The antibody Fv in this study covered a largely helical patch on a protein-tyrosine-phosphatase from Actinomycetes. Its heavy chain (HC) lay across a mix of aliphatic, aromatic and charged side chains, while its light chain (LC) reached from the helical surface to neighbouring loops. All structures and changes in binding came from computation, not measurement.

Target sequence: MTYRVALVCLGNICRSPMAHVVLERRLAEAGLDDRVEVASSGTGDWHVGHPMDPRAAATLSAAGYDPTRHRARTFSTDWYAENDLLLTMDASNYADVVDQAPTVEQARQVRMFREFDPAAGDDHDVPDPYYGGDDGFAEVLAMIERTTEELVARLPDLMDR

Starting antibody: VH: EVQLVESGGGLVQPGGSLRLSCAASGFTIDLLSMHWVRQAPGKGLEWVASIHPVTDRAYYADSVKGRFTISADTSKNTAYLQMNSLRAEDTAVYYCARGDKDTPSKAFAYWGQGTLVTVSS VL: DIQMTQSPSSLSASVGDRVTITCRASQSIYDGLAWYQQKPGKAPKLLIYSATSLQSGVPSRFSGSRSGTDFTLTISSLQPEDFATYYCQQYFSLPKTTFGQGTKVEIK

Predicted complex (target, then binder):
Amino acid sequence: MTYRVALVCLGNICRSPMAHVVLERRLAEAGLDDRVEVASSGTGDWHVGHPMDPRAAATLSAAGYDPTRHRARTFSTDWYAENDLLLTMDASNYADVVDQAPTVEQARQVRMFREFDPAAGDDHDVPDPYYGGDDGFAEVLAMIERTTEELVARLPDLMDR
Amino acid sequence: EVQLVESGGGLVQPGGSLRLSCAASGFTIDLLSMHWVRQAPGKGLEWVASIHPVTDRAYYADSVKGRFTISADTSKNTAYLQMNSLRAEDTAVYYCARGDKDTPSKAFAYWGQGTLVTVSS
Amino acid sequence: DIQMTQSPSSLSASVGDRVTITCRASQSIYDGLAWYQQKPGKAPKLLIYSATSLQSGVPSRFSGSRSGTDFTLTISSLQPEDFATYYCQQYFSLPKTTFGQGTKVEIK
């Protein structure tokens, strides 16, 4: 059985695709890539079919990741059944996704991505870098790398429920 | 028939505490977030707090963070707002509110009648 | 945080008048906007959601429109029961939803 993780942000061109790429790398390094699948999408539909934002892509490339396969997708209610865990990038994404869940059990699978960040404290947001300068993308990548490291460590326990 | 009924308002001194209740009928508190919105006398509407009843994830306006706690008890079909360290500027009518499944859940289709909280020495 | 600037703060009108109320968002909120009516001593009532969609049971004389970050509530022919205060709400940037300061529509 393949465990399926979805990453959800607003546009699916910055935060969730960066997290998607980093998490896939971490899973391969941990030997989990044959048991865990990753997808990403956005709560908006403005960028469907577009590649990753060039600034996000440049940030990932400079850090040794391959950003080139991403194409933006929109989130839909089909995703609750298609995924075992839905990780939202900020509180707005969370609110949008959790209230669309068809069942109580599916609502429980919606969580904040940075719940897995040991440095987060009470703030579980990955800030939206879209309207900011290049420094915002480096900061987002650092949060993502830290968070995915802990998430991968916890995945075996989540999967064996 | 969907109804929300607030209770627990009253007169309290600054620094005091009150607990508001929002009893729901005609639907089950489980799938949609519950919200508190307040209105100071002669003023506009201000969002206060939200909670998803199943996940227990809660959010607060900056003006109340650290002092107010929203909660929900699905077995009693009731949402709560615990208000601590009350200040004069917390004086308001407090409404509970909820969206609808057929509209965006964050457009509040249902409101209670409100309960008045007065913070005065 | 997203600020909602509502104008005018008040207006006087007669039964039968066309009334227009405007709300401007400080940034793009797409169609994540609602309009409410509130009468004295009563809870707000949802009129419009998603910027343009009429809530069930609301008379068709109410309509909403959007141009970029500018949103408009229109009452095509004001009725006696429409004298109230109207609020816009952005619900795009959750959980911190914000309201306009209100527009009071008074009888002339």

Numbering runs sequentially along each chain, without an antibody numbering scheme. Binder residues are marked HC or LC, and unmarked residues belong to the target. Each candidate was made from, and compared with, the current lead, initially the starting antibody.

## Candidate 1

HC S33N + HC S105N gave a far poorer predicted binder. Both serines had hydrogen-bonded to target D99. Asparagine can also donate hydrogen bonds, but needs more room. The candidate had no reliable pose, so neither its new contacts nor the responsible mutation could be identified.

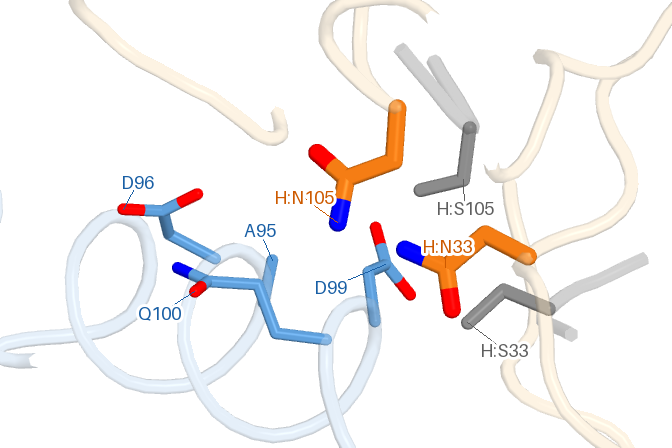
HC S33N + HC S105N near target D96 and D99, with old side chains gray, new ones orange and target residues blue. Each close-up shows one of several predicted models, with close polar atoms joined by dashes; a bond that most other predictions lack is treated as absent in the text.

## Candidate 2

With HC S105L + LC L94M, predicted affinity fell sharply, and the binding mode became uncertain. Leucine lacks the hydroxyl that HC S105 had offered target D99. Methionine, meanwhile, replaced a branched side chain that had rested on S92 and A95. Either change could have mattered.

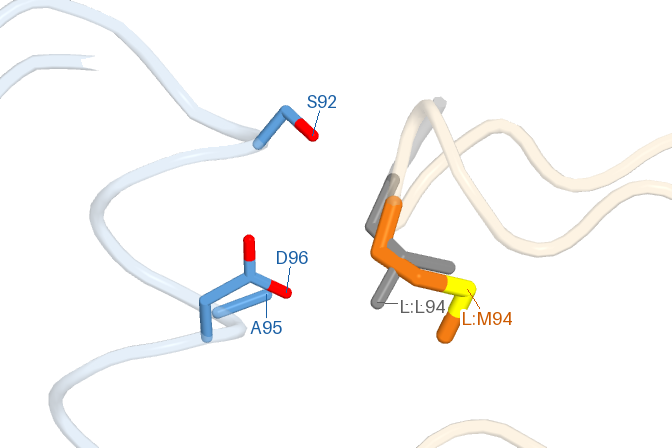
LC L94M beside target S92, A95 and D96.

## Candidate 3

HC V54E + LC Y30F was predicted to be very harmful. HC V54 had touched target V104 and R108, and LC Y30 had leaned on W46. Glutamate might pair with arginine, but it also brings charge beside a hydrophobic valine. No trustworthy pose emerged to test either idea.

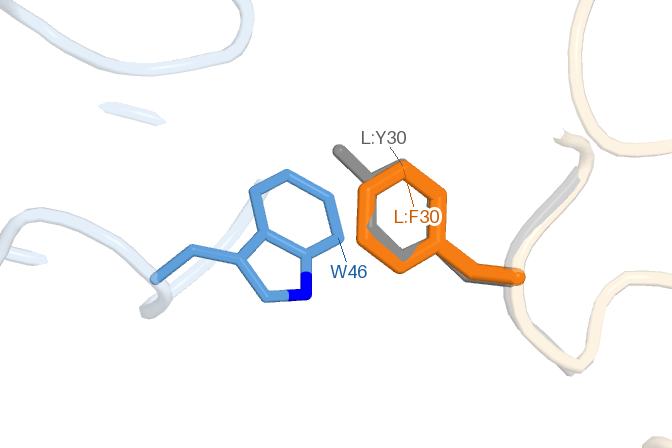
LC Y30F near target W46, with the variant laid onto the earlier design's pose.

## Candidate 4

Predicted affinity was lower for HC M34I + LC F92V. HC position 34 made no lasting target contact with either side chain. LC V92 gained a backbone hydrogen bond to target S92 but lost the phenylalanine's packing on L10. Valine may have been too short, although an internal effect of HC M34I remained possible.

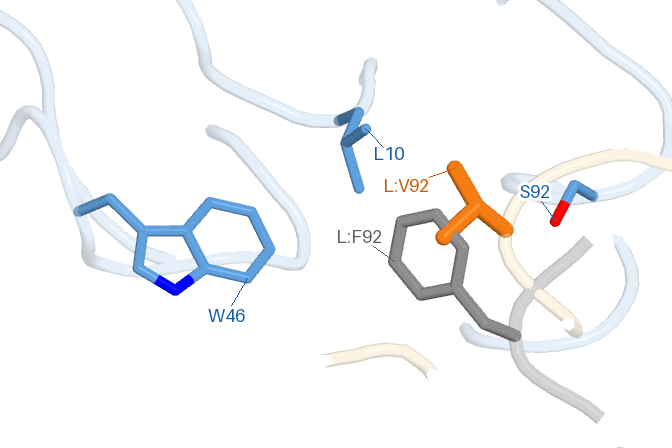
LC F92V with target L10, W46 and S92.

## Candidate 5

HC L31I + LC L94G scored far below the current lead in predicted affinity and could not be placed with confidence. HC L31 had packed against target T103 and V104, and isoleucine shifted the branching there. Glycine removed the side chain lying on S92 and A95, and may have loosened a backbone that hydrogen-bonded to S92.

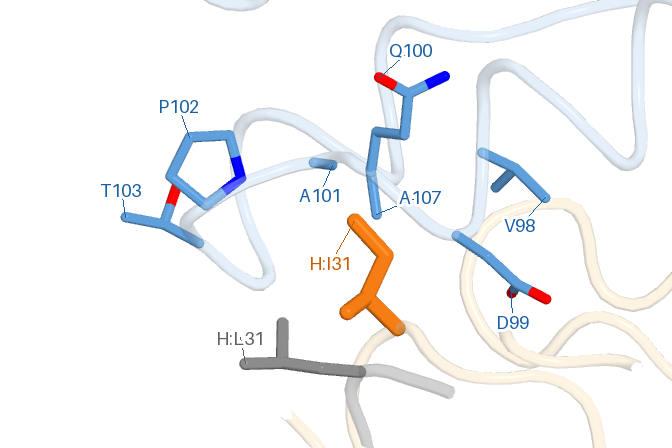
HC L31I near target D99, A101 and T103, with the variant laid onto the earlier design's pose.

## Candidate 6

HC A58T alone made a much poorer predicted binder, with no dependable pose. The alanine had no steady target contact, so contacts did not explain the result. A branched threonine perhaps disturbed its neighbours HC R57 and HC Y59, which both touched target Y94.

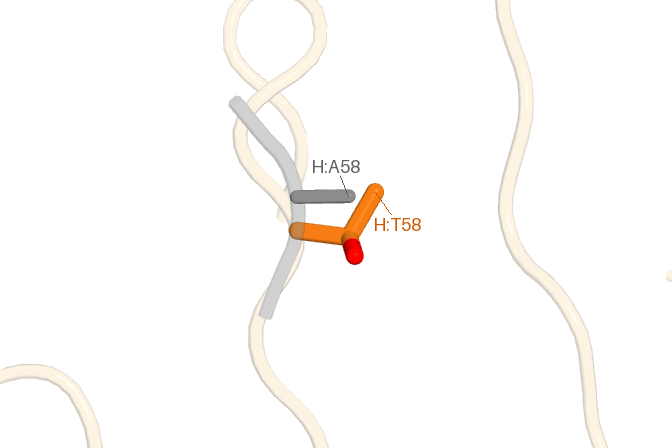
HC A58T, with no target residue close enough to be drawn.

## Candidate 7

Predicted affinity dropped steeply with HC D30N + HC L31V. Both original residues had contacted target V104, and the leucine also reached T103. The mutations removed a charge and shortened a side chain in the same loop, but the unresolved pose left their separate effects unknown.

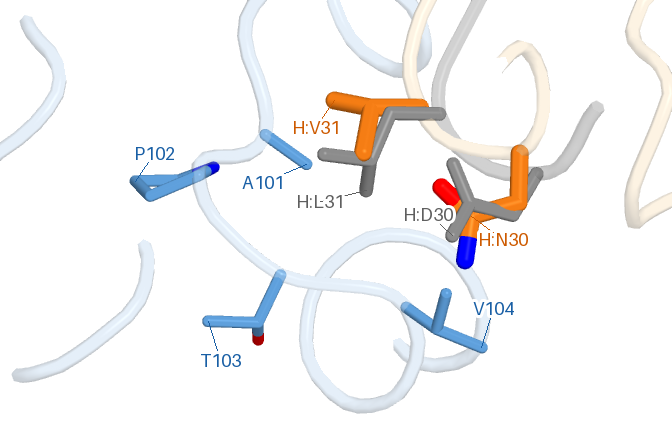
HC D30N + HC L31V beside target P102, T103 and V104.

## Candidate 8

LC Y30F + LC L94N was predicted to be strongly harmful, again without a credible pose. Phenylalanine removed a hydroxyl from the ring beside target W46, while asparagine put a polar amide where leucine had covered A95. Both candidates containing LC Y30F had fared badly, but each carried another mutation.

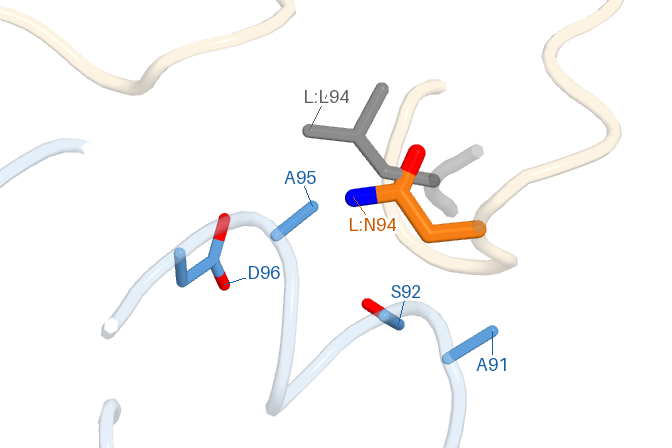
LC L94N near target A91, S92 and A95.

## Candidate 9

For HC S33K + HC T55R, predicted affinity was far lower. The original small hydroxyl residues had hydrogen-bonded to target D99 and Y94, respectively. Long, positive replacements may have crowded these sites, and arginine could have been repelled by nearby R108. The pose was too uncertain to tell.

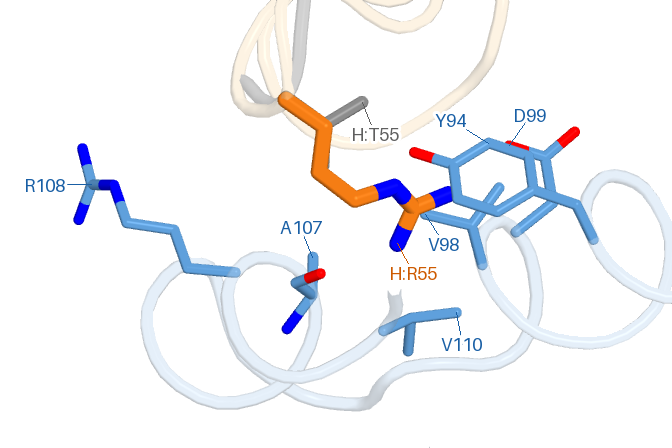
HC T55R near target Y94, A107 and R108, with the variant laid onto the earlier design's pose.

## Candidate 10

HC L31V + HC R57F produced a better predicted binder and became the current lead. HC V31 kept contact with target V104 and touched D99 in place of T103. HC F57 gave up the arginine's salt bridge to E115 but still packed on Y94 and M112, suitable partners for an aromatic ring.

HC H52 also gained packing on Y94 and A95 and a hydrogen bond to D99, suggesting a closer fit. HC L31V had appeared in candidate 7 too, so its effect could not be judged apart from its companion mutation.

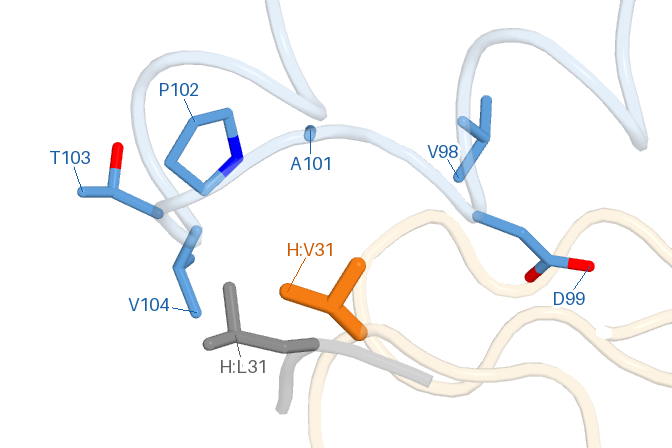
HC L31V among target D99, A101, T103 and V104.

## Candidate 11

Predicted affinity rose with LC G32Y + LC F92L, and both were carried forward. Glycine had made no steady contact, whereas LC Y32 packed against target L10 and W46. LC F92 had by then been touching both, and leucine retained only L10. The pair probably covered this hydrophobic patch better, though neither mutation was tested alone.

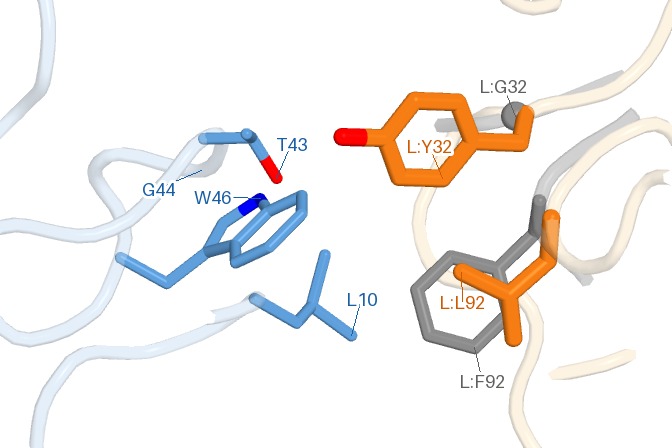
LC G32Y + LC F92L with target L10, T43, G44 and W46.

## Candidate 12

HC V54A was predicted to be helpful and joined the current lead. Alanine still touched target V104, and a backbone hydrogen bond to R108 replaced the valine's packing there. HC T55 gained contact with R108, while HC V31 regained T103 and lost A107. Trimming the side chain apparently let the loop settle closer.

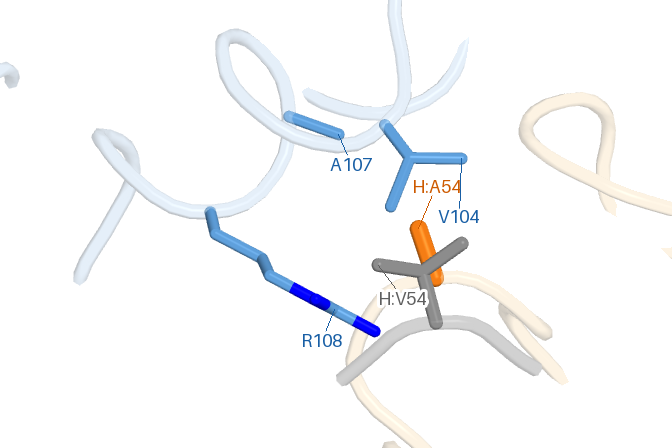
HC V54A beside target V104, A107 and R108.

## Candidate 13

HC A54Y + LC Y30V scored well below the current lead, a large predicted loss that left the pose undefined. Tyrosine added bulk where alanine had fitted against target V104 and R108, while valine removed a ring from L10 and W46. Crowding, lost packing or both could have been responsible.

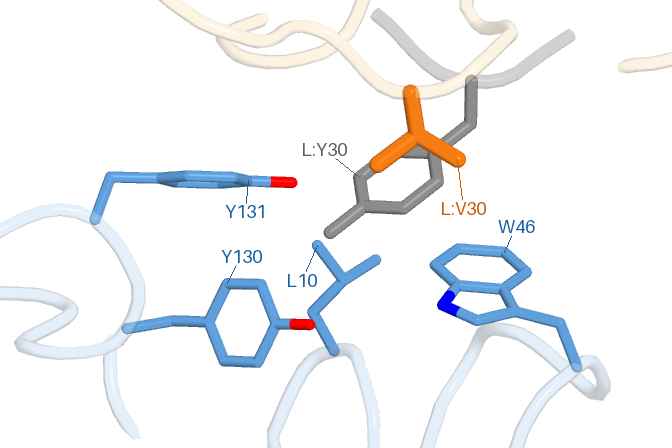
LC Y30V near target L10, W46 and Y131.

## Candidate 14

LC S28T was predicted to be harmless but offered no clear gain, so it was not kept. Serine and threonine both rested against target Y131, and the extra methyl group found no new partner.

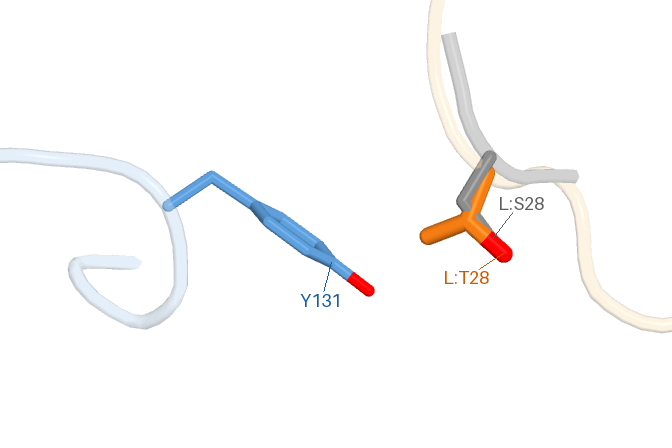
LC S28T beside target Y131.

## Candidate 15

Predicted affinity fell with HC S105N + LC Y30K. HC N105 preserved the serine's hydrogen bond and packing with target D99, so asparagine could be accommodated in this design. LC K30 still touched W46 and gained a hydrogen bond to Y131, but lost L10. That lost hydrophobic contact was a plausible, though unproven, cause.

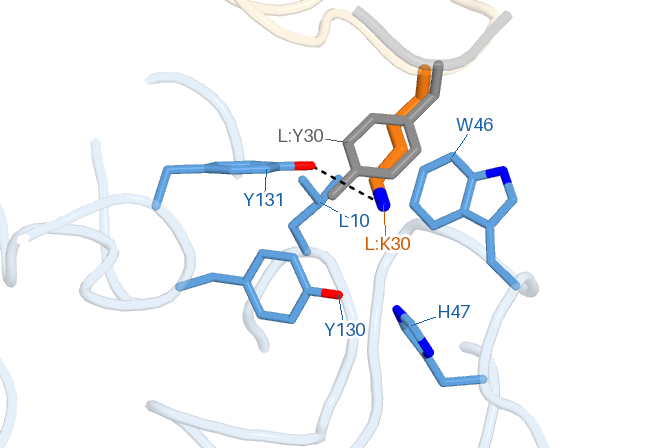
LC Y30K with target L10, W46 and Y131.

## Candidate 16

HC D30V + HC A54F was a far poorer predicted binder, with no convincing placement on the target. HC D30 had only grazed target V104, whereas HC A54 had packed on it and hydrogen-bonded to R108. As in candidate 13, a ring at HC position 54 may have been too large, though it was again not the only change.

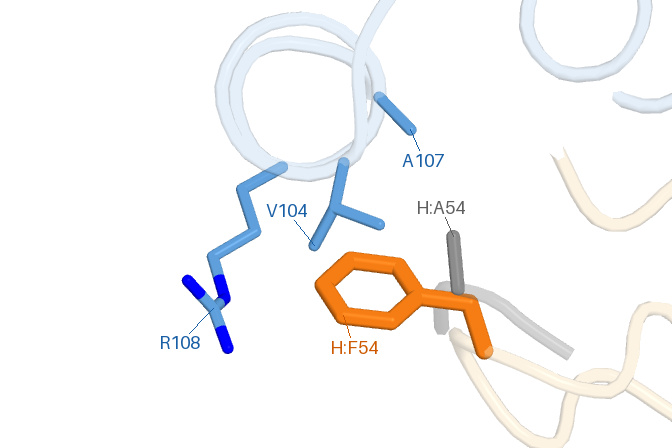
HC A54F near target V104, A107 and R108.

## Candidate 17

HC S33Y on its own was predicted to be severely harmful. Tyrosine packed on target A95 and V98 but lost the serine's backbone and side-chain hydrogen bonds to D99. HC V31 and HC L32 also lost contact with D99, and HC V31 left A101. New contacts, including hydrogen bonds from HC S105 to D99 and HC K106 to S92, did not compensate. The ring seemed to push its loop away from the aspartate.

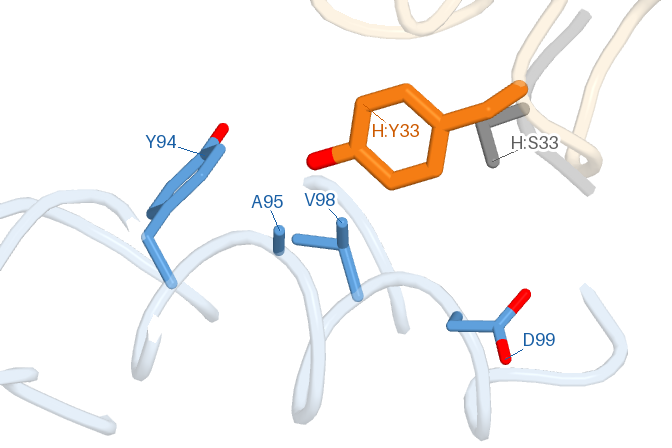
HC S33Y among target Y94, A95, V98 and D99.

## What the predictions favored

The best design was candidate 12, carrying HC L31V + HC V54A + HC R57F + LC G32Y + LC F92L. Its predicted affinity was far higher than the starting antibody's, and its interface was modelled with confidence.

Final antibody: VH: EVQLVESGGGLVQPGGSLRLSCAASGFTIDVLSMHWVRQAPGKGLEWVASIHPATDFAYYADSVKGRFTISADTSKNTAYLQMNSLRAEDTAVYYCARGDKDTPSKAFAYWGQGTLVTVSS VL: DIQMTQSPSSLSASVGDRVTITCRASQSIYDYLAWYQQKPGKAPKLLIYSATSLQSGVPSRFSGSRSGTDFTLTISSLQPEDFATYYCQQYLSLPKTTFGQGTKVEIK

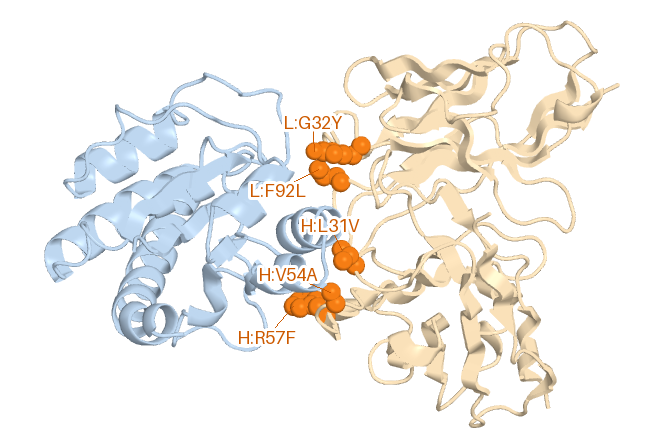
The whole final complex, with the target pale blue, the binder pale orange and side chains that differ from the start as orange spheres.

The predictions favored compact hydrogen-bonding groups around target D99, supplied by HC S33, HC H52 and HC S105, with HC K106 pairing with nearby D96. Small aliphatic residues, HC V31 and HC A54, suited the surface around V104. HC F57 covered Y94 and M112 without needing a salt bridge, while HC T55 hydrogen-bonded to Y94. On the other side, the target's L10 and W46 patch favored broad hydrophobic cover from LC Y30, LC Y32 and LC L92, with LC L94 holding S92 and A95.

The clearest changes to avoid were a bulky ring at HC position 33 and threonine at HC position 58. Paired mutations also argued, less firmly, against large or charged residues at HC position 54, replacing LC Y30 or LC L94, and trading packing on target L10 for a hydrogen bond.